# Shaping a helical minibinder against RuvC

RuvC is a bacterial crossover junction endodeoxyribonuclease, the enzyme that resolves Holliday junctions by cutting their DNA. The site considered here was mostly helical, with adjoining loops, and mixed hydrophobic side chains with glutamines and arginines.

Target sequence: MFVLGIDPGLTTTGYAVVTAQEVAAIGVIRTQVGLPIPERLLEIYRDVTALIREHAPSVMAIERVFVNRNLQTAMSVVRASGTAMLAAAAAGIPVLEYTPSKVKAAVAGYGNATKGQVQRMVALRMGLAEVPSPPDAADALAVALCHLQEDGLRRRLP

Starting binder, a 68-residue miniprotein: SVMKTIKQILEVLGQMEATKNKIHGADNMHHITGEEKYYKLFIKYMKQMIKLMKKLEAKIIKLIDQLN

In silico complex, binder last:
């Protein structure tokens, strides 16, 4: 059973397709900066749909968007996140959102871990020789691992 | 007993807090100094945290089974 982890972004969306034992796919979707926003969102929709068709994940795990610094950046992330979720819904797979602190706690053992600490922990836990690059790919893998850990505990609860 | 398992969970959580402080300390010293020994300590403590996280999961599962 594969989990599709998504780190949404308009220019760069990270993805990872994983089980507890393997990383089947990891990388980024890059949109063409010169296109109008709707066409860039369509690029994200198409590529996420293609990932779902190729790997048949049972769930999408996505990091919840928080507005904390820059409204323009936050708007771009929200648009990309909604587009990724739409692709999952169209394919009939459930979407689970995880807060940044939840992802950090699940992967690193504490909720205020730095991005660099989370990324290094991801590499260690998955047996990778180095931290995946670009950082968006490592972040997507972290979201997928968060889901794998949380789902394992949920299945054991009465 | 359920209370014994709860005490074990609390103990593991305390160990994880101490290990977090060691991770932060080693990471910070590596950032400040650039010395390989601090990077090695950082990795060592992260591996210890992975072991503690697995232990915590096992204790939580045990508690769930005892409550069923």
């Amino acid at each position: 059973m594969f989990v599709l982890g998504i780190d949404p972004g308009l220019t760069t969306t990270g993805y990872a397709v994983v089980t507890a034992q393997e990383v089947a796919a990891i990388g980024v979707i890059r949109t063409q900066v010169g296109l109008p926003i709707p066409e860039r969102l369509l690029e994200i929709y198409r590529d996420v749909t293609a990932l779902i068709r190729e790997h048949a994940p049972s769930v999408m795990a996505i990091e919840r968007v928080f507005v904390n610094r820059n409204l323009q950046t936050a708007m771009s992330v929200v648009r990309a996140s909604g587009t990724a979720m739409l692709a999952a819904a169209a394919a009939g797979i459930p979407v689970l959102e995880y807060t940044p602190s939840k992802v950090k706690a699940a992967v690193a053992g504490y909720g205020n871990a730095t991005k660099g600490q989370v990324q290094r922990m991801v590499a260690l836990r998955m047996g990778l020789a180095e931290v995946p690059s670009p950082p968006d790919a490592a972040d997507a893998l972290a979201v997928a691992l968060c889901h794998l850990q949380e789902d394992g505990l949920r299945r054991r609860l009465p | 007993s359920v209370m014994k398992t709860i005490k074990q969970i609390l103990e593991v959580l305390g160990q994880m807090e101490a290990t977090k402080n060691k991770i932060h300390g080693a990471d910070n010293m590596h950032h400040i100094t650039g010395e390989e020994k601090y990077y090695k300590l950082f990795i060592k403590y992260m591996k210890q945290m992975i072991k503690l996280m697995k232990k915590l999961e096992a204790k939580i599962i045990k508690l769930i089974d005892q409550l069923n």

All structures and binding outcomes below were computed, and none was measured. Each variant was built on, and compared with, the best design at that point, called the template.

The binder presented two helices. Helix 1 lay along the target loop containing G109 and Y110 and reached target Q117. Helix 2 crossed the target helix bearing Q117, R120, M121, L124 and R125, and continued toward target R156 and L157.

## Helix 2 and its neighbours

The F42Y/M46Y variant looked like a large step backward in predicted binding. Binder F42 had rested against target Q117 and R120, while binder M46 lay among target Q117, R120, M121 and L124. The variant could not be placed reliably on the target. A rigid ring may have fitted poorly where a flexible methionine had been, but the two substitutions could not be judged separately.

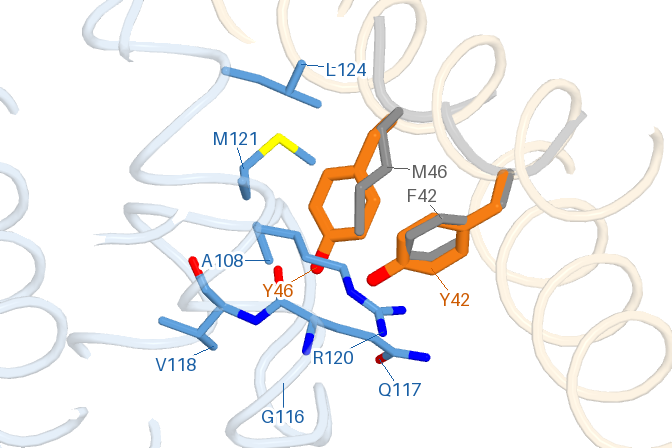
F42Y/M46Y laid onto the template's pose near target Q117, R120, M121 and L124, with old side chains gray, new ones orange and target residues blue. Throughout, dashed lines are the polar contacts of just the one model drawn; the text follows the consensus of the predictions, so the two can differ.

K20S/M53F/I64L left the design a much weaker binder in the model. Binder M53 had nestled against target V107, A108 and G109, whereas F53 met A106, G109, R125 and Q149, suggesting that the ring could not occupy the same recess. Binder L64 kept target L157 but lost R156, and binder S20 still touched target Y110, as the lysine had.

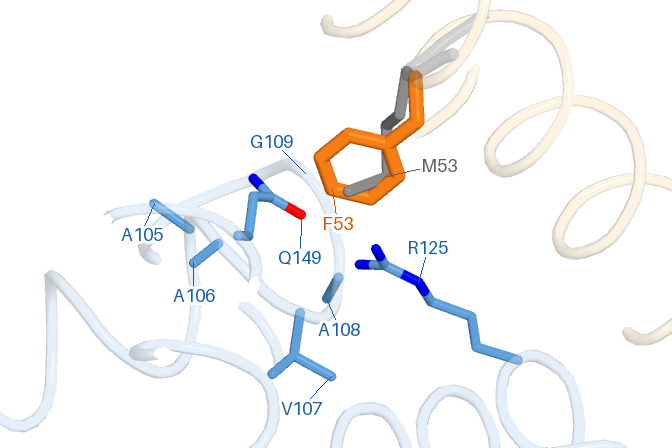
M53F beside target A106, V107, A108, G109, R125 and Q149.

Against the template, M53H/I64V lost heavily on predicted affinity. No dependable complex emerged. Histidine brought a polar ring to the small nonpolar residues around target A108, and valine shortened the side chain that had reached target R156 and L157. Either could have been costly.

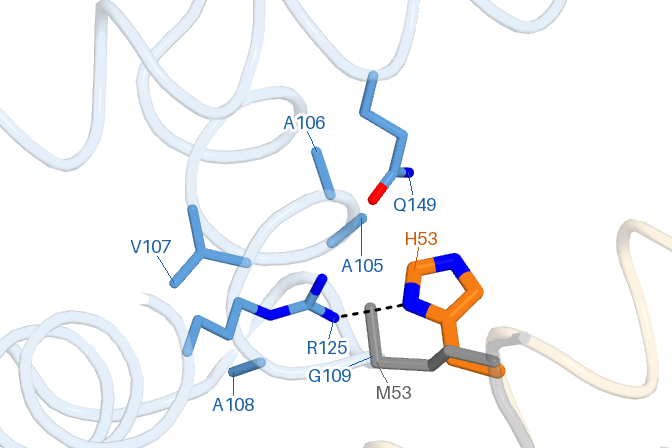
M53H near target V107, A108 and G109.

M46I/I60Y/I61L sharply lowered computed binding. Besides the methionine, it replaced binder I60, which had grazed target L153, and binder I61, which had leaned on target R156. The new arrangement was too uncertain to show which change mattered.

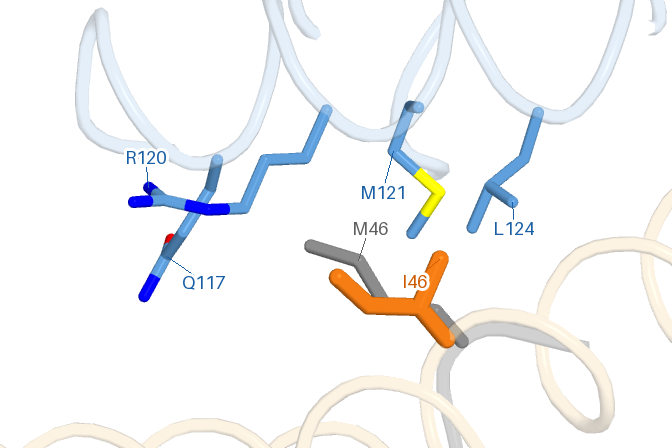
M46I among target Q117, R120, M121 and L124.

M16F/M49Y was predicted to impair binding severely. Binder M16 had covered target G109, and binder M49 had bridged target Y110 and M121. The variant had no well-defined binding mode, perhaps because two rings were hard to accommodate so close to the target loop.

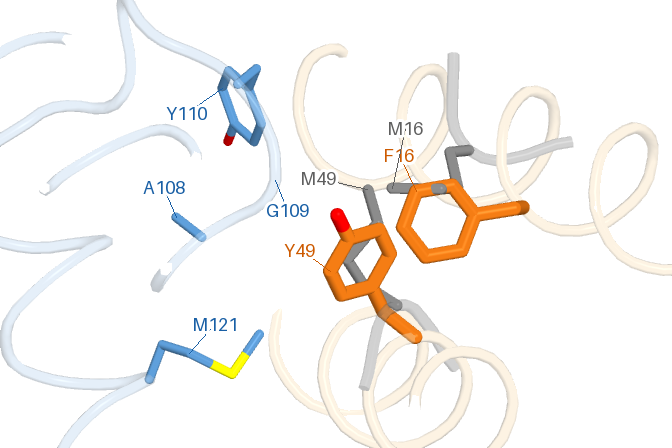
M16F/M49Y around target A108, G109, Y110 and M121.

## Helix 1 and the C-terminal tip

For the K20Q/D27Y variant, modelled binding deteriorated greatly. Binder K20 had lain against target Y110, and binder D27 had formed a hydrogen bond with target Q117. No trustworthy placement was found. Trading a compact carboxylate for a bulky ring may have broken that bond, although the glutamine could also have contributed.

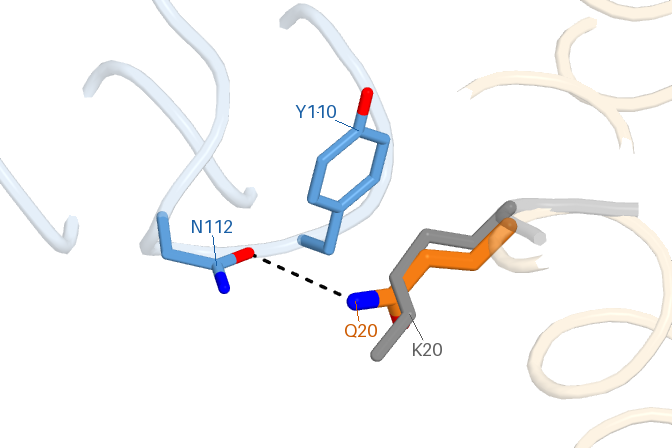
K20Q next to target Y110 and N112.

The M16E/N68R variant looked like a step backward in the predictions. Binder E16 only brushed target G109, where methionine had made firm contact, and binder R68 stayed as loosely associated with target P158 as the asparagine had been. Glycine offers no side chain to pair with a charge, making the glutamate the likelier, though unproven, cause.

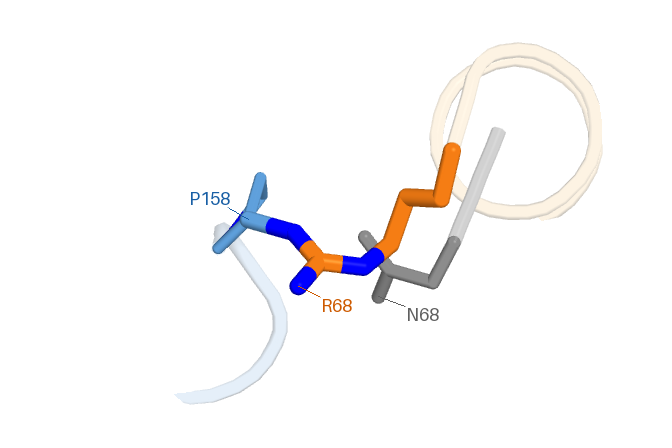
N68R beside target P158.

K20A left the design a stronger predicted binder, and it became the template. Binder A20 retained the contact with target Y110, so the lysine's length and charge were evidently unnecessary there. Alanine favors helices and has no flexible chain to immobilize on binding, and it may have let helix 1 settle more comfortably against the ring.

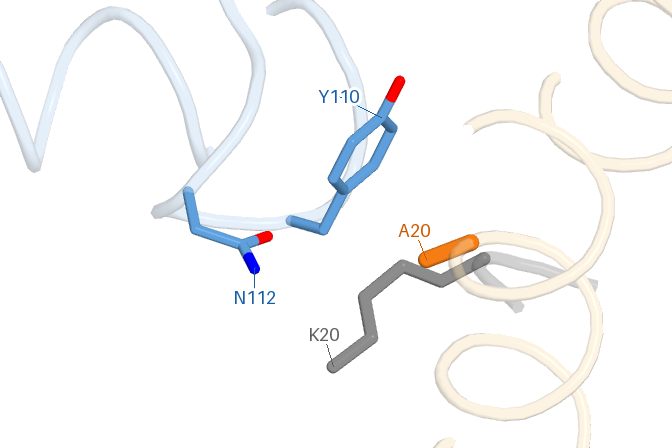
K20A next to target Y110 and N112.

Against this template, H24Q/F42Y/N68Q won on predicted affinity, and all three substitutions were carried forward. Binder H24 had touched target Y110 and hydrogen-bonded to N112 and Q117; Q24 kept only the bond to Q117. Binder Y42 held target Q117 but no longer R120. In return, binder Q68 formed a hydrogen bond to the backbone of target R156, where N68 had rested on P158, and binder I50 picked up contact with target L124.

The credit could not be divided. Tyrosine was nevertheless tolerated at position 42, which cast suspicion on M46Y in the earlier pair.

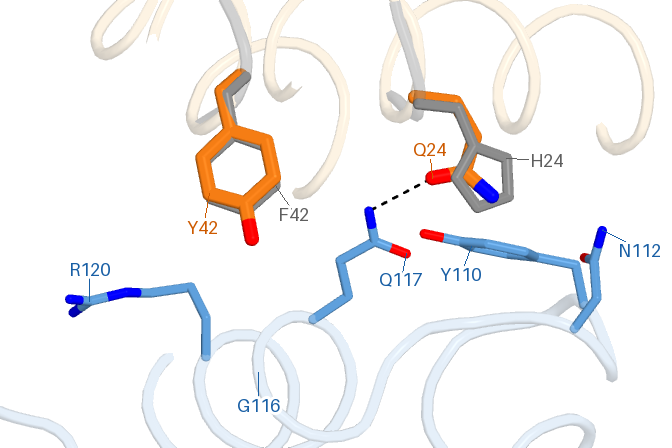
H24Q/F42Y near target Y110, N112, Q117 and R120.

## The length of helix 2

Y39R/M46Y/D65E lowered predicted binding steeply, and the complex could not be modelled with confidence. Binder Y39 had hydrogen-bonded to target R120, so an arginine there would have set two positive charges close together. Binder D65 had been only marginally in contact with target R156. Tyrosine at position 46 again accompanied a large loss, though again in company.

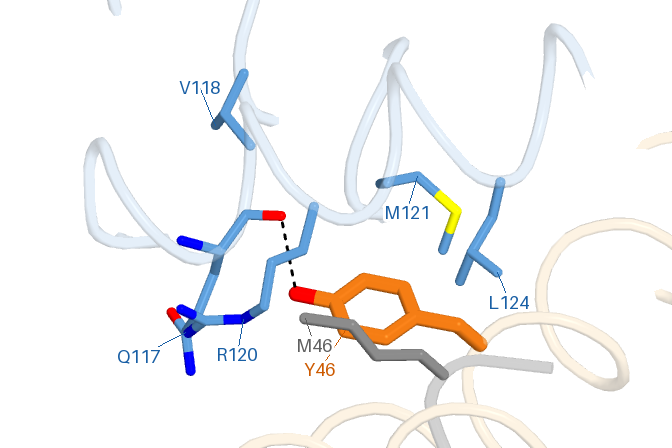
M46Y among target Q117, R120, M121 and L124.

E57L alone was expected to impair binding badly. Binder E57 had merely skimmed target L153, and leucine might have seemed a natural partner, yet the variant found no convincing position. That faint contact did not explain the result. The negative charge may have complemented nearby target R156.

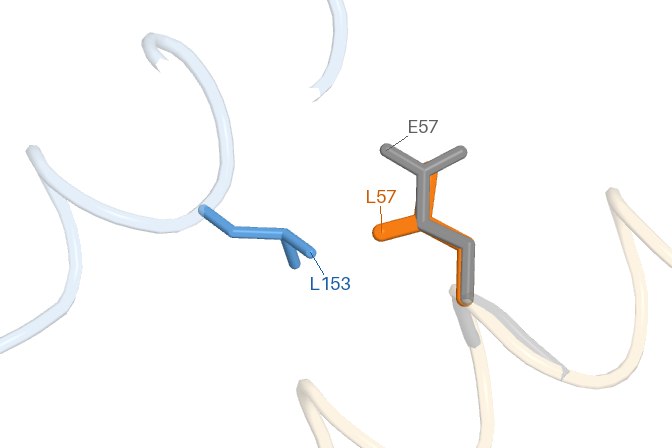
E57L laid onto the template's pose beside target L153.

For the M46I variant, computed binding fell drastically. The methionine's contacts with target Q117, R120, M121 and L124 gave way to an unresolved arrangement, and this time the substitution stood alone. Isoleucine is similar in size and also hydrophobic, but branches close to the backbone. The site therefore seemed to need the reach and pliability of an unbranched chain.

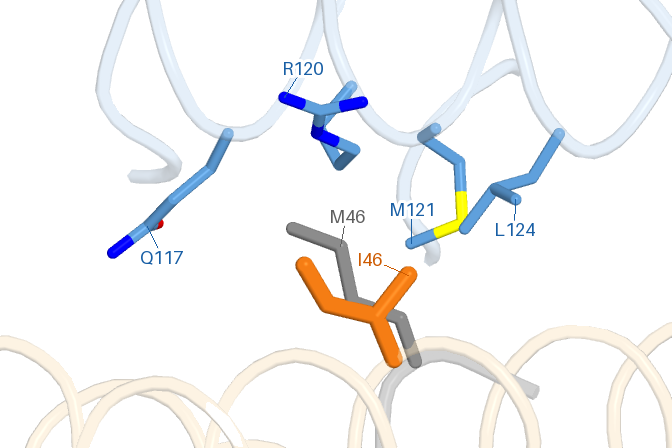
M46I facing target Q117, R120, M121 and L124.

The I43K/I64F variant looked like a major setback in the model. Binder I43 had lain against target R120 and L124, while K43 made no lasting contact, plausibly repelled by the arginine. Binder F64 shifted from target R156 and L157 to L157 and P158, and binder I50 lost target L124. There were gains too: binder Y42 reached target R120, and binder E57 pressed against target L153 and formed a salt bridge with R156. These did not compensate.

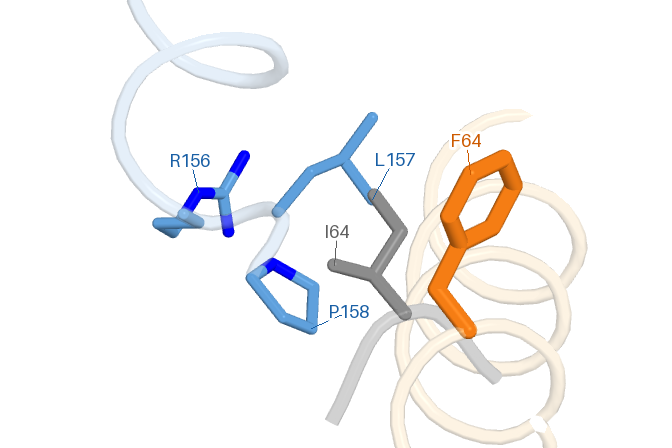
I64F beside target R156, L157 and P158.

I23T/D27Q/I50L left the design a far weaker predicted binder. Binder I23 had sat against target Y110, whereas the smaller, more polar T23 only grazed Y110 and Q117. Binder L50 kept target M121 and R125 but not L124. Since binder Q27 preserved the hydrogen bond to target Q117, reduced hydrophobic contact was a plausible explanation, although the lost charge could also have mattered.

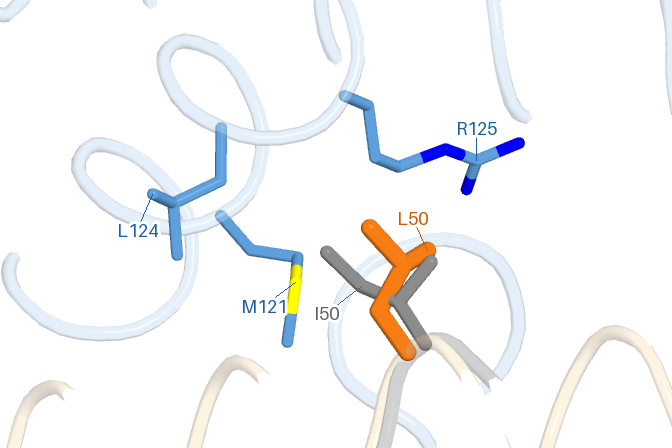
I50L near target M121, L124 and R125.

## Outlying positions and the contact face

Against the template, L13A/L56K came out ahead on predicted affinity, and both substitutions were retained. Neither binder position touched the target consistently, before or after, so contacts offered no explanation. Replacing two leucines with less hydrophobic, helix-friendly residues may have acted through the binder's own fold.

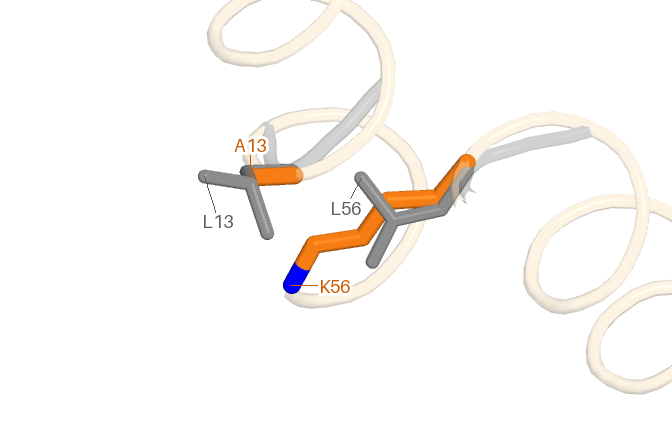
L13A/L56K, with no target residue close enough to be drawn.

A20M/Y39S/E57R greatly reduced modelled binding. Binder M20 still met target Y110, but binder I23 no longer did, as though the longer side chain had displaced it. Binder S39 lacked the tyrosine's hydrogen bond to target R120. Binder R57 engaged target Q149 and L153 more closely than glutamate had, even bonding to the Q149 backbone, but it reversed the charge near target R156. Once more, added local contacts came with a poorer design overall.

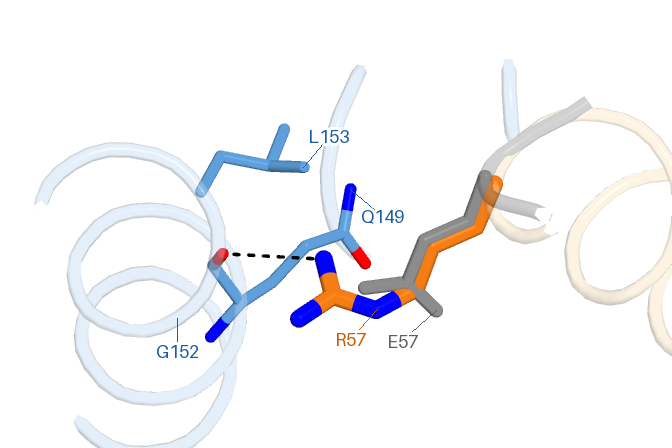
E57R beside target Q149, G152 and L153.

M16F on its own was predicted to impair binding. Binder F16 covered target G109 just as methionine had, so no missing contact accounted for the decline. A flexible chain may simply have followed the loop's surface better than a flat ring.

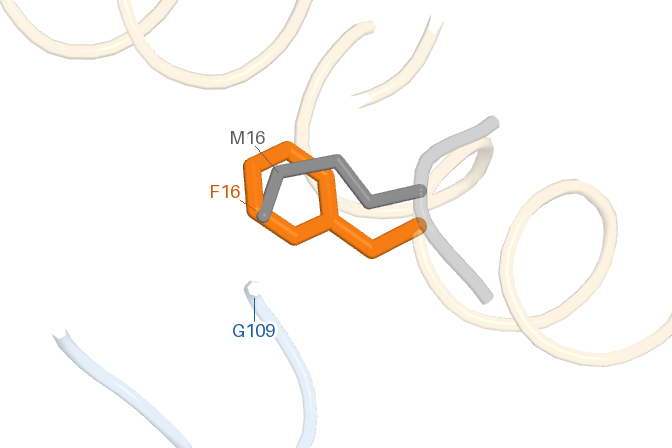
M16F over target G109.

For the M46P variant, expected binding deteriorated sharply. Binder P46 lost target Q117 and only brushed R120, M121 and L124, while the hydrogen bond from binder Y39 to target R120 disappeared. Proline is short and cannot donate a backbone hydrogen bond, so it probably both vacated the site and distorted helix 2.

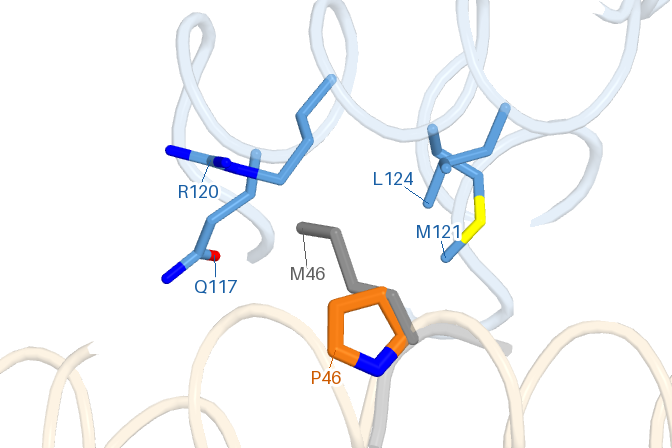
M46P facing target Q117, R120, M121 and L124.

The Q24M variant looked about even with the template in predicted binding, and it was not adopted. Binder Q24 lay against target Y110 in this template, and M24 did the same. A side chain of similar length appeared sufficient, whether polar or not.

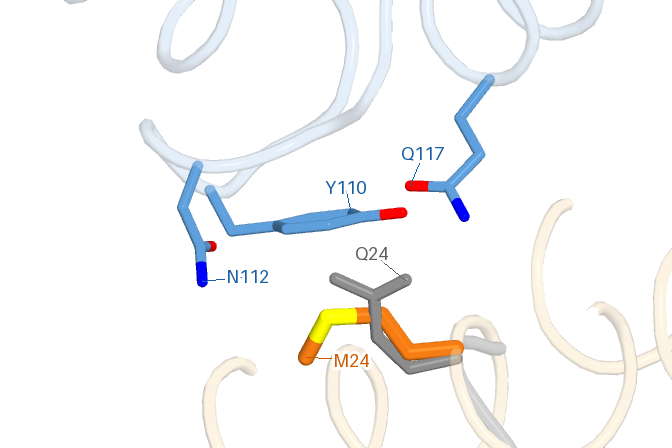
Q24M near target Y110, N112 and Q117.

## What RuvC asks of a binder

The best design was L13A/K20A/H24Q/F42Y/L56K/N68Q. It had a confidently modelled interface and was predicted to bind far better than the starting design.

Final sequence: SVMKTIKQILEVAGQMEATANKIQGADNMHHITGEEKYYKLYIKYMKQMIKLMKKKEAKIIKLIDQLQ

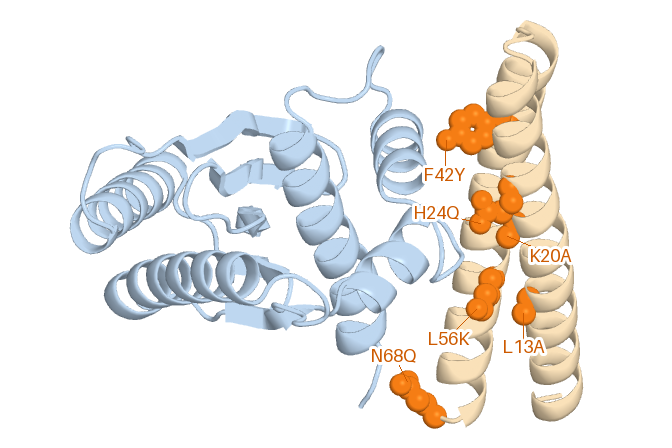
The whole final complex, with the target pale blue, the binder pale orange and the side chains that differ from the start as orange spheres.

The predictions favored a core of flexible, nonpolar side chains. Binder M46, set among target Q117, R120, M121 and L124, was the clearest requirement, since even isoleucine was rejected. Methionine was also preferred at binder position 16, over target G109. Binder M49 and M53 lined the same stretch of target, I43 and I50 flanked target L124, and I61 and I64 met target R156, although these positions were only changed in combinations.

Around target Y110, the models favored a small alanine at binder position 20, with I23 alongside and either glutamine or methionine at 24. Polar groups served at the margins: binder D27 bonded to target Q117, Y39 to target R120, and Q68 to the backbone of target R156, while Y42 rested on target Q117. Binder E57 was worth keeping despite its slight contact.

The predictions argued against rings in place of the interface methionines, branching or proline at binder position 46, and loss of the glutamate at 57. More tentatively, they disfavored new positive charges facing the target's arginines.